The target is a four-helix bundle protein from Bacillaceae, and the sequence used here may be just one domain of it. The site lies on its helices, where small residues and hydrophobic patches sit among charged side chains.

Target sequence: MYKDFRELNVSQRIRAYDKGIYGISITFPKFEERELGSQLRRASSSVYLNLAEGNGQGYEKKEITHLSTCLGSLAEVKACLDLALDRSYIDQETHKSFDKEATEFIKILYKLKSNLESKS

Starting design, a 72-residue minibinder: MSDEEEKEAKLEAYFDEFMDPFTSLYLEAKREGDPEKLEELLRFFDEFLGAYSAKDVERARELLEEFIRLFA

The predicted pose of the binder on its target:
């Protein structure tokens, strides 16, 4: 049992990732501030916040549910990044870097979720 | 290329082929506020990720083909 989810390597990486997402989202055109930029930021922060909430509840079923939400939020991040690339708000190198990291998080968090499911 | 490397390459290709339409459909369902579709997509996502994580190339292919049939 973790004493603090902040000690997880993946948690620290997701926190850094969210900071990066925030940084690229504020460079979008101003009209996207409440549109694509807002959606991307909310999806990204949802990953970290759901990881934190699942860990803090002490129920494996609740943690599994929050991890499922994290996986969906990461898919939403990837879709928002695709749109940002299509609209030329980010270049191909930036898209590749952030998309690859999101994929890595999906694989890590699925394994965590799967391990919890096998215990119950 | 060895058989192991070929199987791993196929598995990664199926993963990429699944993720592209999946992320588009998931975002669309989020924007439409369709919780039943979101739940259905997440269940399919979980099954696909399970096959991928187990390195089950044939199951991953079957799930990808079924996903395309049902949602694309």
């Amino acid at each position: 049992m973790y004493k603090d989810f902040r000690e997880l390597n993946v948690s620290q990486r997701i926190r850094a990732y969210d900071k990066g997402i925030y940084g690229i989202s504020i460079t979008f055109p101003k009209f996207e501030e409440r549109e694509l930029g807002s959606q991307l930021r909310r999806a990204s922060s949802s990953v970290y916040l759901n990881l934190a909430e699942g860990n803090g509840q002490g129920y494996e079923k609740k943690e599994i549910t929050h991890l499922s939400t994290c996986l969906g939020s990461l898919a939403e991040v990837k879709a928002c990044l695709d749109l940002a690339l299509d609209r030329s708000y980010i270049d191909q190198e930036t898209h590749k870097s952030f998309d690859k990291e999101a994929t890595e998080f999906i694989k890590i968090l699925y394994k965590l979720k799967s391990n919890l499911e096998s215990k119950s | 290329m060895s058989d192991e490397e070929e199987k791993e390459a196929k598995l990664e290709a199926y993963f990429d082929e699944f993720m592209d339409p999946f992320t588009s459909l998931y975002l669309e369902a989020k924007r439409e506020g369709d919780p039943e579709k979101l739940e259905e997509l997440l269940r399919f996502f979980d099954e696909f990720l399970g096959a991928y994580s187990a390195k089950d190339v044939e199951r991953a292919r079957e799930l990808l083909e079924e996903f395309i049939r049902l949602f694309a």

Every structure and binding outcome here is a computational prediction, not a measurement. Each candidate edits the running best, initially the starting design, and is compared with it.

What do R31Y and L42V do together? Binder R31, on helix 1, hydrogen-bonds to target Q39 and lies near the like-charged R87, while binder L42, on helix 2, grazes target S68 and G72. The candidate is a far poorer predicted binder and has no reliable pose. Losing the hydrogen bond or shortening residue 42 could be responsible, but the edits cannot be separated.

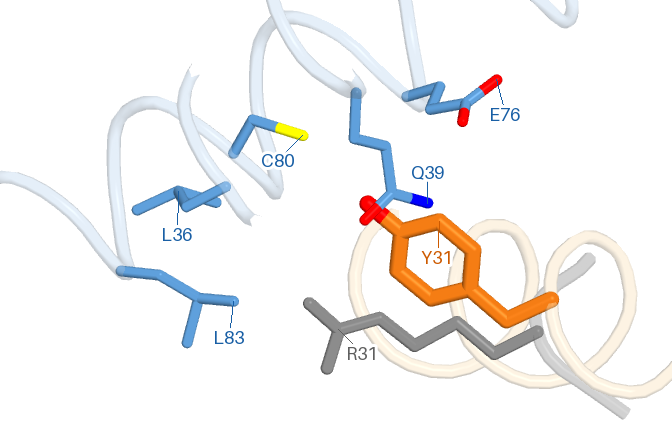
R31Y overlaid on the earlier pose near target Q39, E76 and L83, with the old side chain gray, the new one orange and target residues blue. Dashes in these pictures mark polar contacts in a single prediction; the discussion ignores those that don't recur across predictions.

What about R31L and L42F, at the same positions? These replace the partner of target Q39 and enlarge the residue beside S68 and G72. The result is a far poorer predicted binder that docks differently, with F42 against target Y2 and L8, and L31 brushing target G58. The pair may fit the original site badly.

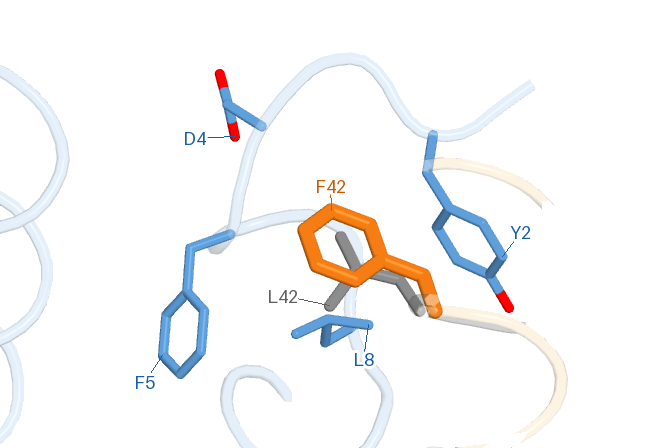
L42F near target Y2, F5 and L8, with the old binder overlaid on the new pose.

How does Y26M fare alongside G50F? Binder Y26 rests on target G72 and E76, and binder G50 only skims target Y110. This is a much poorer predicted binder. M26 lies on target A75 instead, F50 still hardly reaches Y110, and binder R31 loses its hydrogen bond. A flat ring may cover the surface at G72 better, though either edit could be the cause.

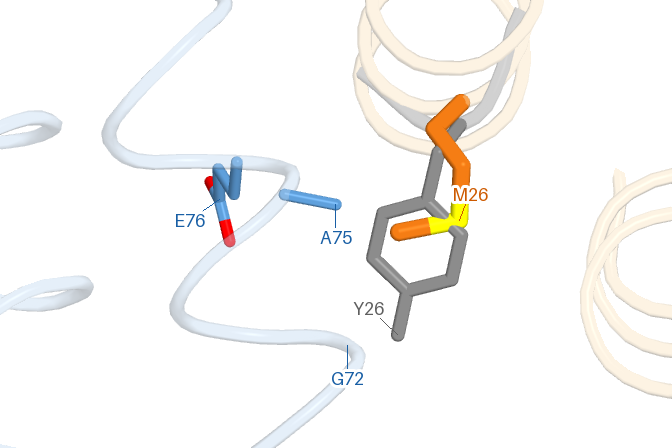
Y26M beside target G72, A75 and E76.

What happens with L42M alone? The leucine makes only glancing contact with target S68 and G72. The candidate is a better predicted binder and becomes the running best. M42 packs against G72, and binder Y26 gains contact with target A75. Methionine's long, flexible chain probably reaches into the space that glycine leaves open.

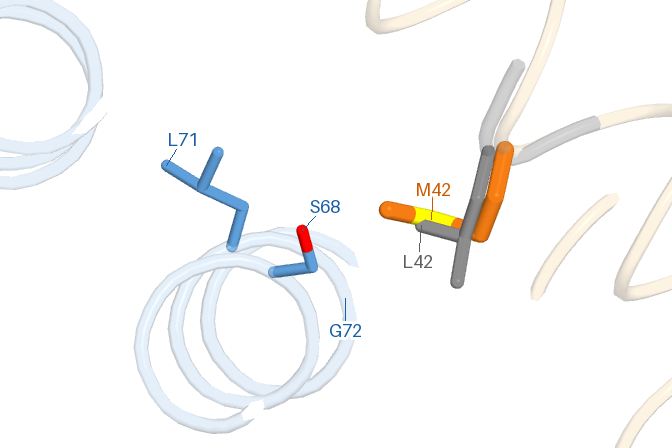
L42M beside target S68, L71 and G72.

What does L27W change? Binder L27 sits against the hydrophobic target residues A79 and L83. Tryptophan gives a poorer predicted binder. It keeps those contacts and adds target Q39, E76 and C80, but binder Y26 loses E76 and binder R31 loses its bond to Q39. The large ring seems to gain contacts at its neighbors' expense.

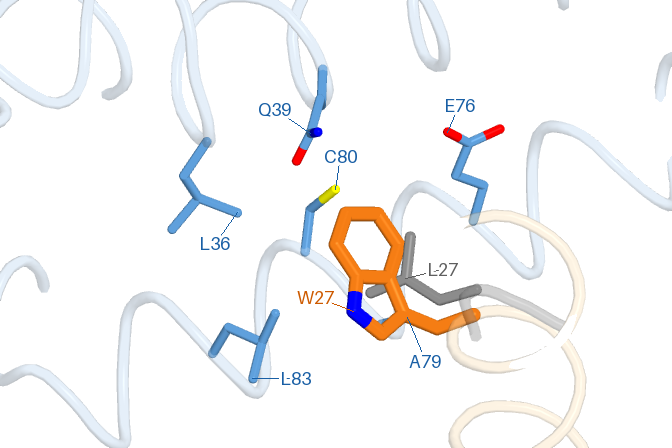
L27W among target Q39, E76, A79, C80 and L83.

How does K30Y compare? Binder K30 lies along target E76 and forms a salt bridge with it. The edit makes a far poorer predicted binder, with no dependable pose. Tyrosine cannot supply the positive charge, which suggests that the salt bridge helps place helix 1.

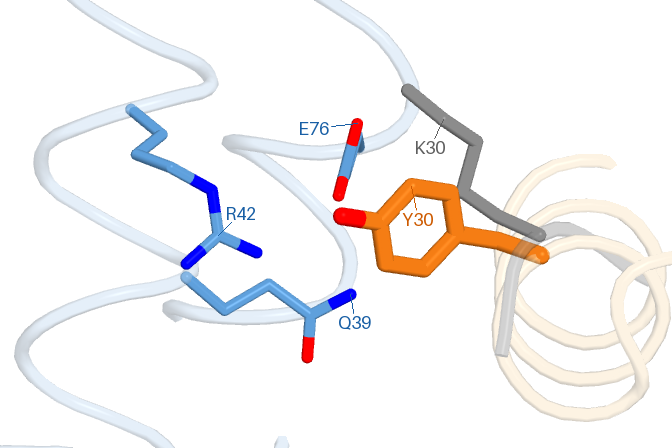
K30Y overlaid on the earlier pose near target Q39, R42 and E76.

What comes of S53F? Binder S53, on helix 2, touches target Y110. The candidate is about as good a predicted binder as the running best, so the edit is not kept. F53 spreads over target K107, Y110 and K111, binder M42 gains target L71, and binder D46 adds a backbone hydrogen bond with Y110. The contacts do not explain why this brings no gain.

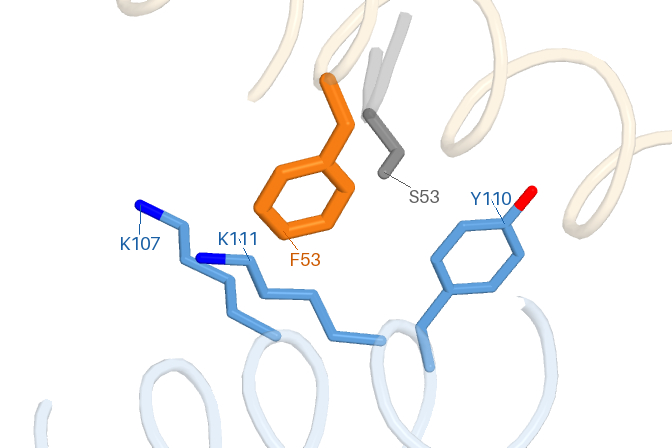
S53F beside target K107, Y110 and K111.

What does F22A do? The ring of binder F22 rests on target A75. With alanine, the design is a much poorer predicted binder and cannot be placed with confidence. Removing so much hydrophobic bulk may leave a gap at the interface or within the binder.

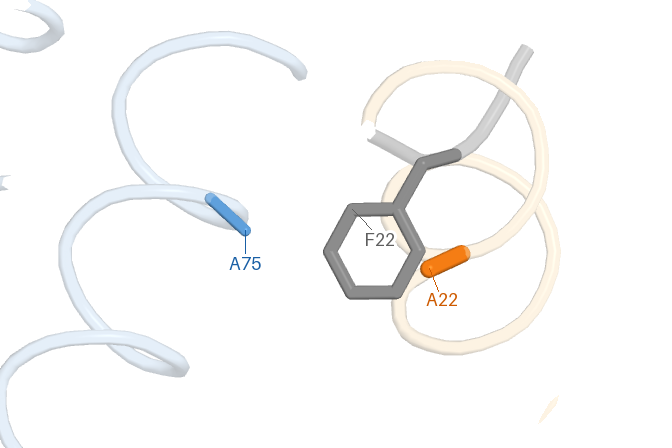
F22A near target A75.

How do L27E and L49T fare together? Binder L27 covers target A79 and L83, and binder L49 covers target I106 and Y110. A far poorer predicted binder results, without a trustworthy pose. Both edits put polar groups on hydrophobic patches, a plausible cost, though their shares are unknown.

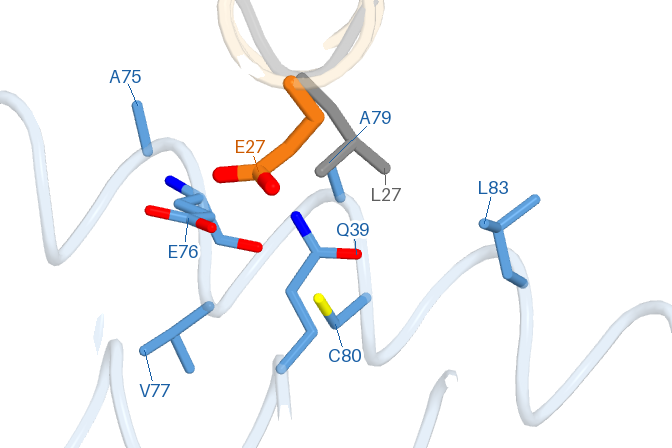
L27E overlaid on the earlier pose near target E76, A79 and L83.

What about F22W with L27D? Binder F22 contacts target A75, and binder L27 contacts target A79 and L83. This too is a far poorer predicted binder with no reliable pose. Aspartate brings a negative charge to a greasy patch near target E76, and tryptophan may crowd its surroundings. Either could account for the result.

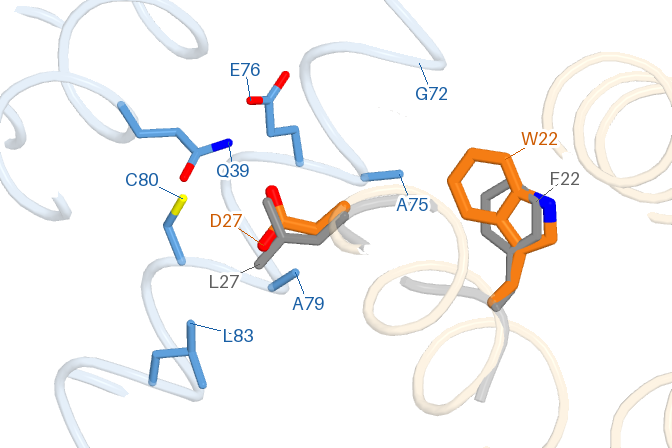
L27D and F22W overlaid on the earlier pose near target A75, E76, A79 and L83.

What follows from L27V and M42L? The first shortens the side chain on target A79 and L83, and the second returns the residue on target G72 to leucine. The candidate is a much poorer predicted binder. V27 touches target E76 and A79 but misses L83, and L42 again only grazes the target. Binder Y26 loses A75, and binder R31 loses its hydrogen bond. Reduced reach at both positions may contribute.

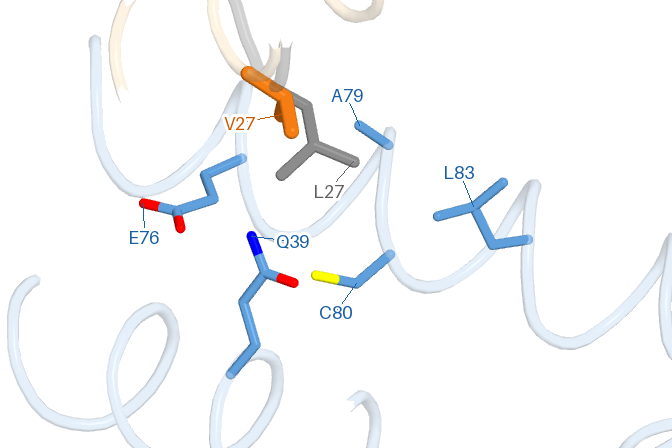
L27V near target E76, A79 and L83.

What do F45M and L49R do to helix 2? Binder F45 lies on target L71 and I106, next to binder L49 on target I106 and Y110. Together they yield a far poorer predicted binder whose pose is uncertain. The pair removes a ring and brings a positive charge near target K107, probably disrupting the hydrophobic patch, though neither edit is isolated.

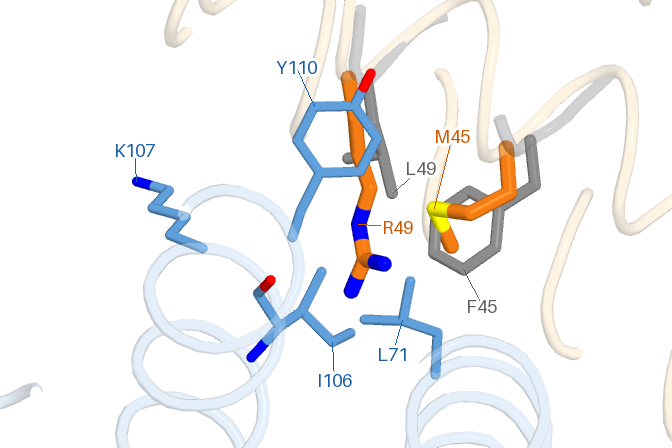
L49R and F45M overlaid on the earlier pose near target L71, I106, K107 and Y110.

How does S53F behave when paired with F22L? Binder S53 touches target Y110, and binder F22 touches target A75. The candidate is a better predicted binder, and both edits pass into the running best. F53 lies across target K107, Y110 and K111, and binder M42 gains target L71. L22 has no steady target contact, and binder E12 loses its salt bridge to K107.

Since S53F alone changed little, the gain appears to need F22L, but that edit is never tried alone. Leucine may let the helices settle differently while preserving hydrophobic bulk.

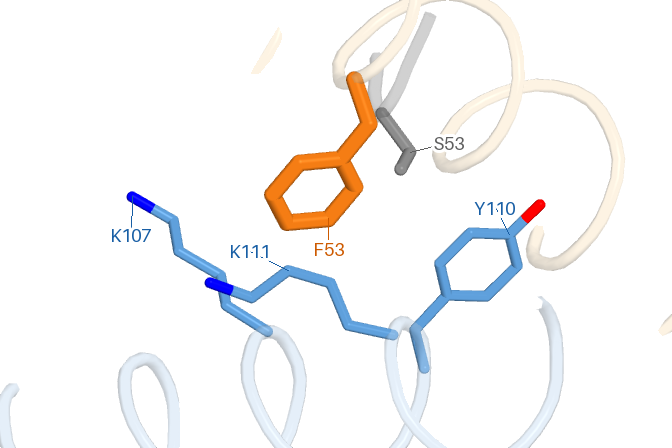
S53F against target K107, Y110 and K111.

What happens with K7R and T23S? Binder K7 makes no lasting target contact, whereas binder T23 nestles against target A75, K78 and A79. The outcome is a far poorer predicted binder in a different pose, with S23 on target N115 and K119, and R7 still uninvolved. Losing threonine's methyl group is the likelier cause, although the pairing leaves this unproven.

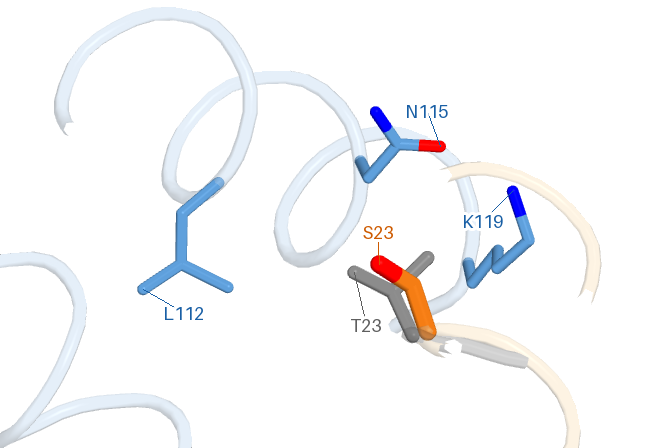
T23S near target L112, N115 and K119, with the old binder overlaid on the new pose.

What does L22H do? Binder L22 has no consistent contact with the target. Histidine there makes a much poorer predicted binder. It has no steady contact either, and although binder D46 gains a backbone hydrogen bond with target Y110, binder L49 loses target I106. Taken with the alanine result, this suggests that position 22 supports the binder's shape through a sizeable hydrophobic side chain.

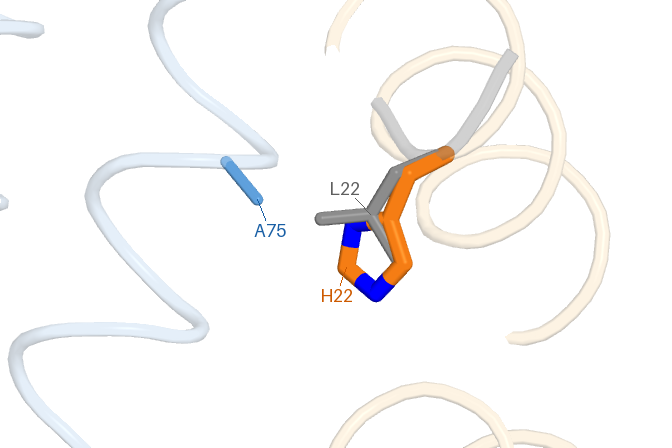
L22H near target A75.

How does T23V compare? Binder T23 meets target A75, K78 and A79, and valine swaps its hydroxyl for a methyl group. The candidate is a far poorer predicted binder. V23 touches the same residues, so the contacts offer no explanation. The hydroxyl may matter beside the charged K78 and D82 of the target, though the serine candidate hints that threonine's shape matters too.

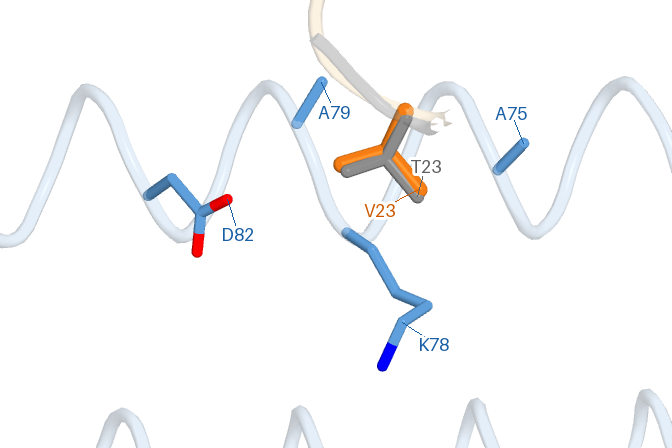
T23V beside target A75, K78, A79 and D82.

What comes of F45L? Binder F45 spans target L71 and I106. Leucine leaves a far poorer predicted binder with a shifted pose. L45 holds no steady target contact, and binder L49 loses I106 as well. The ring's size and flat face probably anchor helix 2.

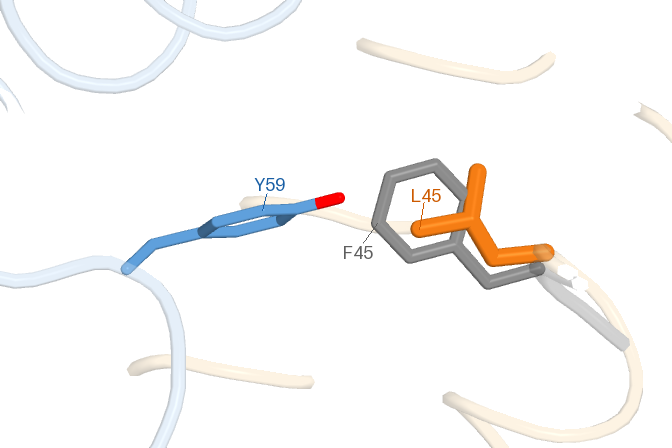
F45L near target Y59, with the old binder overlaid on the new pose.

What does I68K change? Binder I68, on helix 3, has no regular contact with the target. The candidate is neither a better nor a poorer predicted binder to any clear degree, and the edit is not kept. The lysine also stays clear of the target, which probably explains the tolerance.

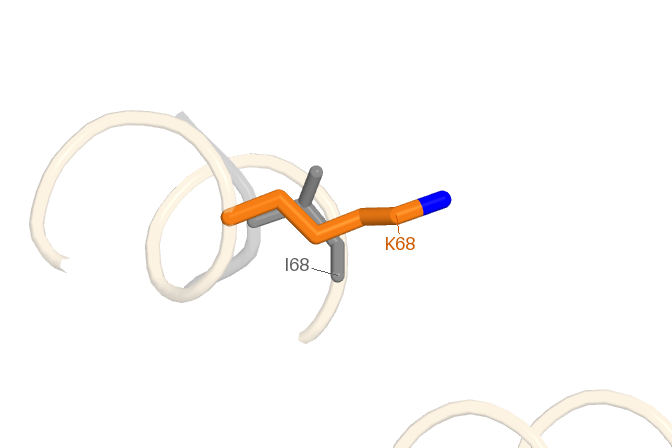
I68K, with no target residue close enough to be drawn.

The best design overall carries F22L, L42M and S53F. It is a far better predicted binder than the starting design, and its interface is modelled with confidence.

Final sequence: MSDEEEKEAKLEAYFDEFMDPLTSLYLEAKREGDPEKLEELMRFFDEFLGAYFAKDVERARELLEEFIRLFA

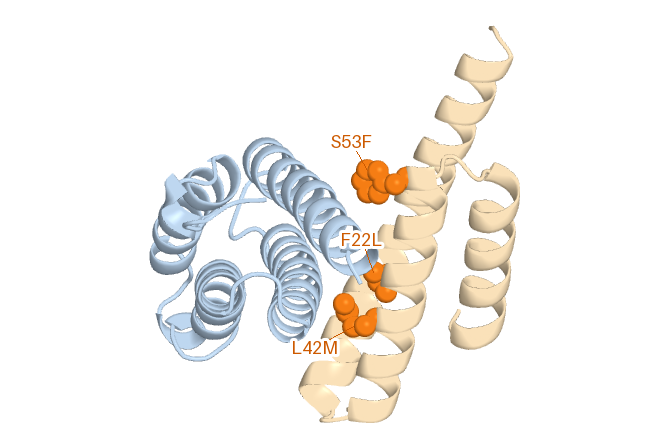
The final complex, with the target pale blue, the binder pale orange and side chains that differ from the start shown as orange spheres.

What, then, does this target want from a binder? On binder helix 1, the predictions favor threonine at 23 against target A75, K78 and A79, leucine at 27 on A79 and L83, and a positive charge at 30 for E76. Binder Y26 over target G72 and binder R31 at target Q39 also look worth keeping, though both were changed only in paired edits.

On binder helix 2, they favor methionine at 42 over target L71 and G72, phenylalanine at 45 on L71 and I106, and probably a hydrophobic residue at 49 on I106 and Y110. Phenylalanine at binder 53, across target K107, Y110 and K111, is favored in combination with leucine at binder 22.

The predictions argue against a tiny or polar residue at binder 22, valine at 23, tryptophan at 27 and leucine at 45. They also caution against charges on the hydrophobic patches, and against assuming that more contacts make a better predicted binder.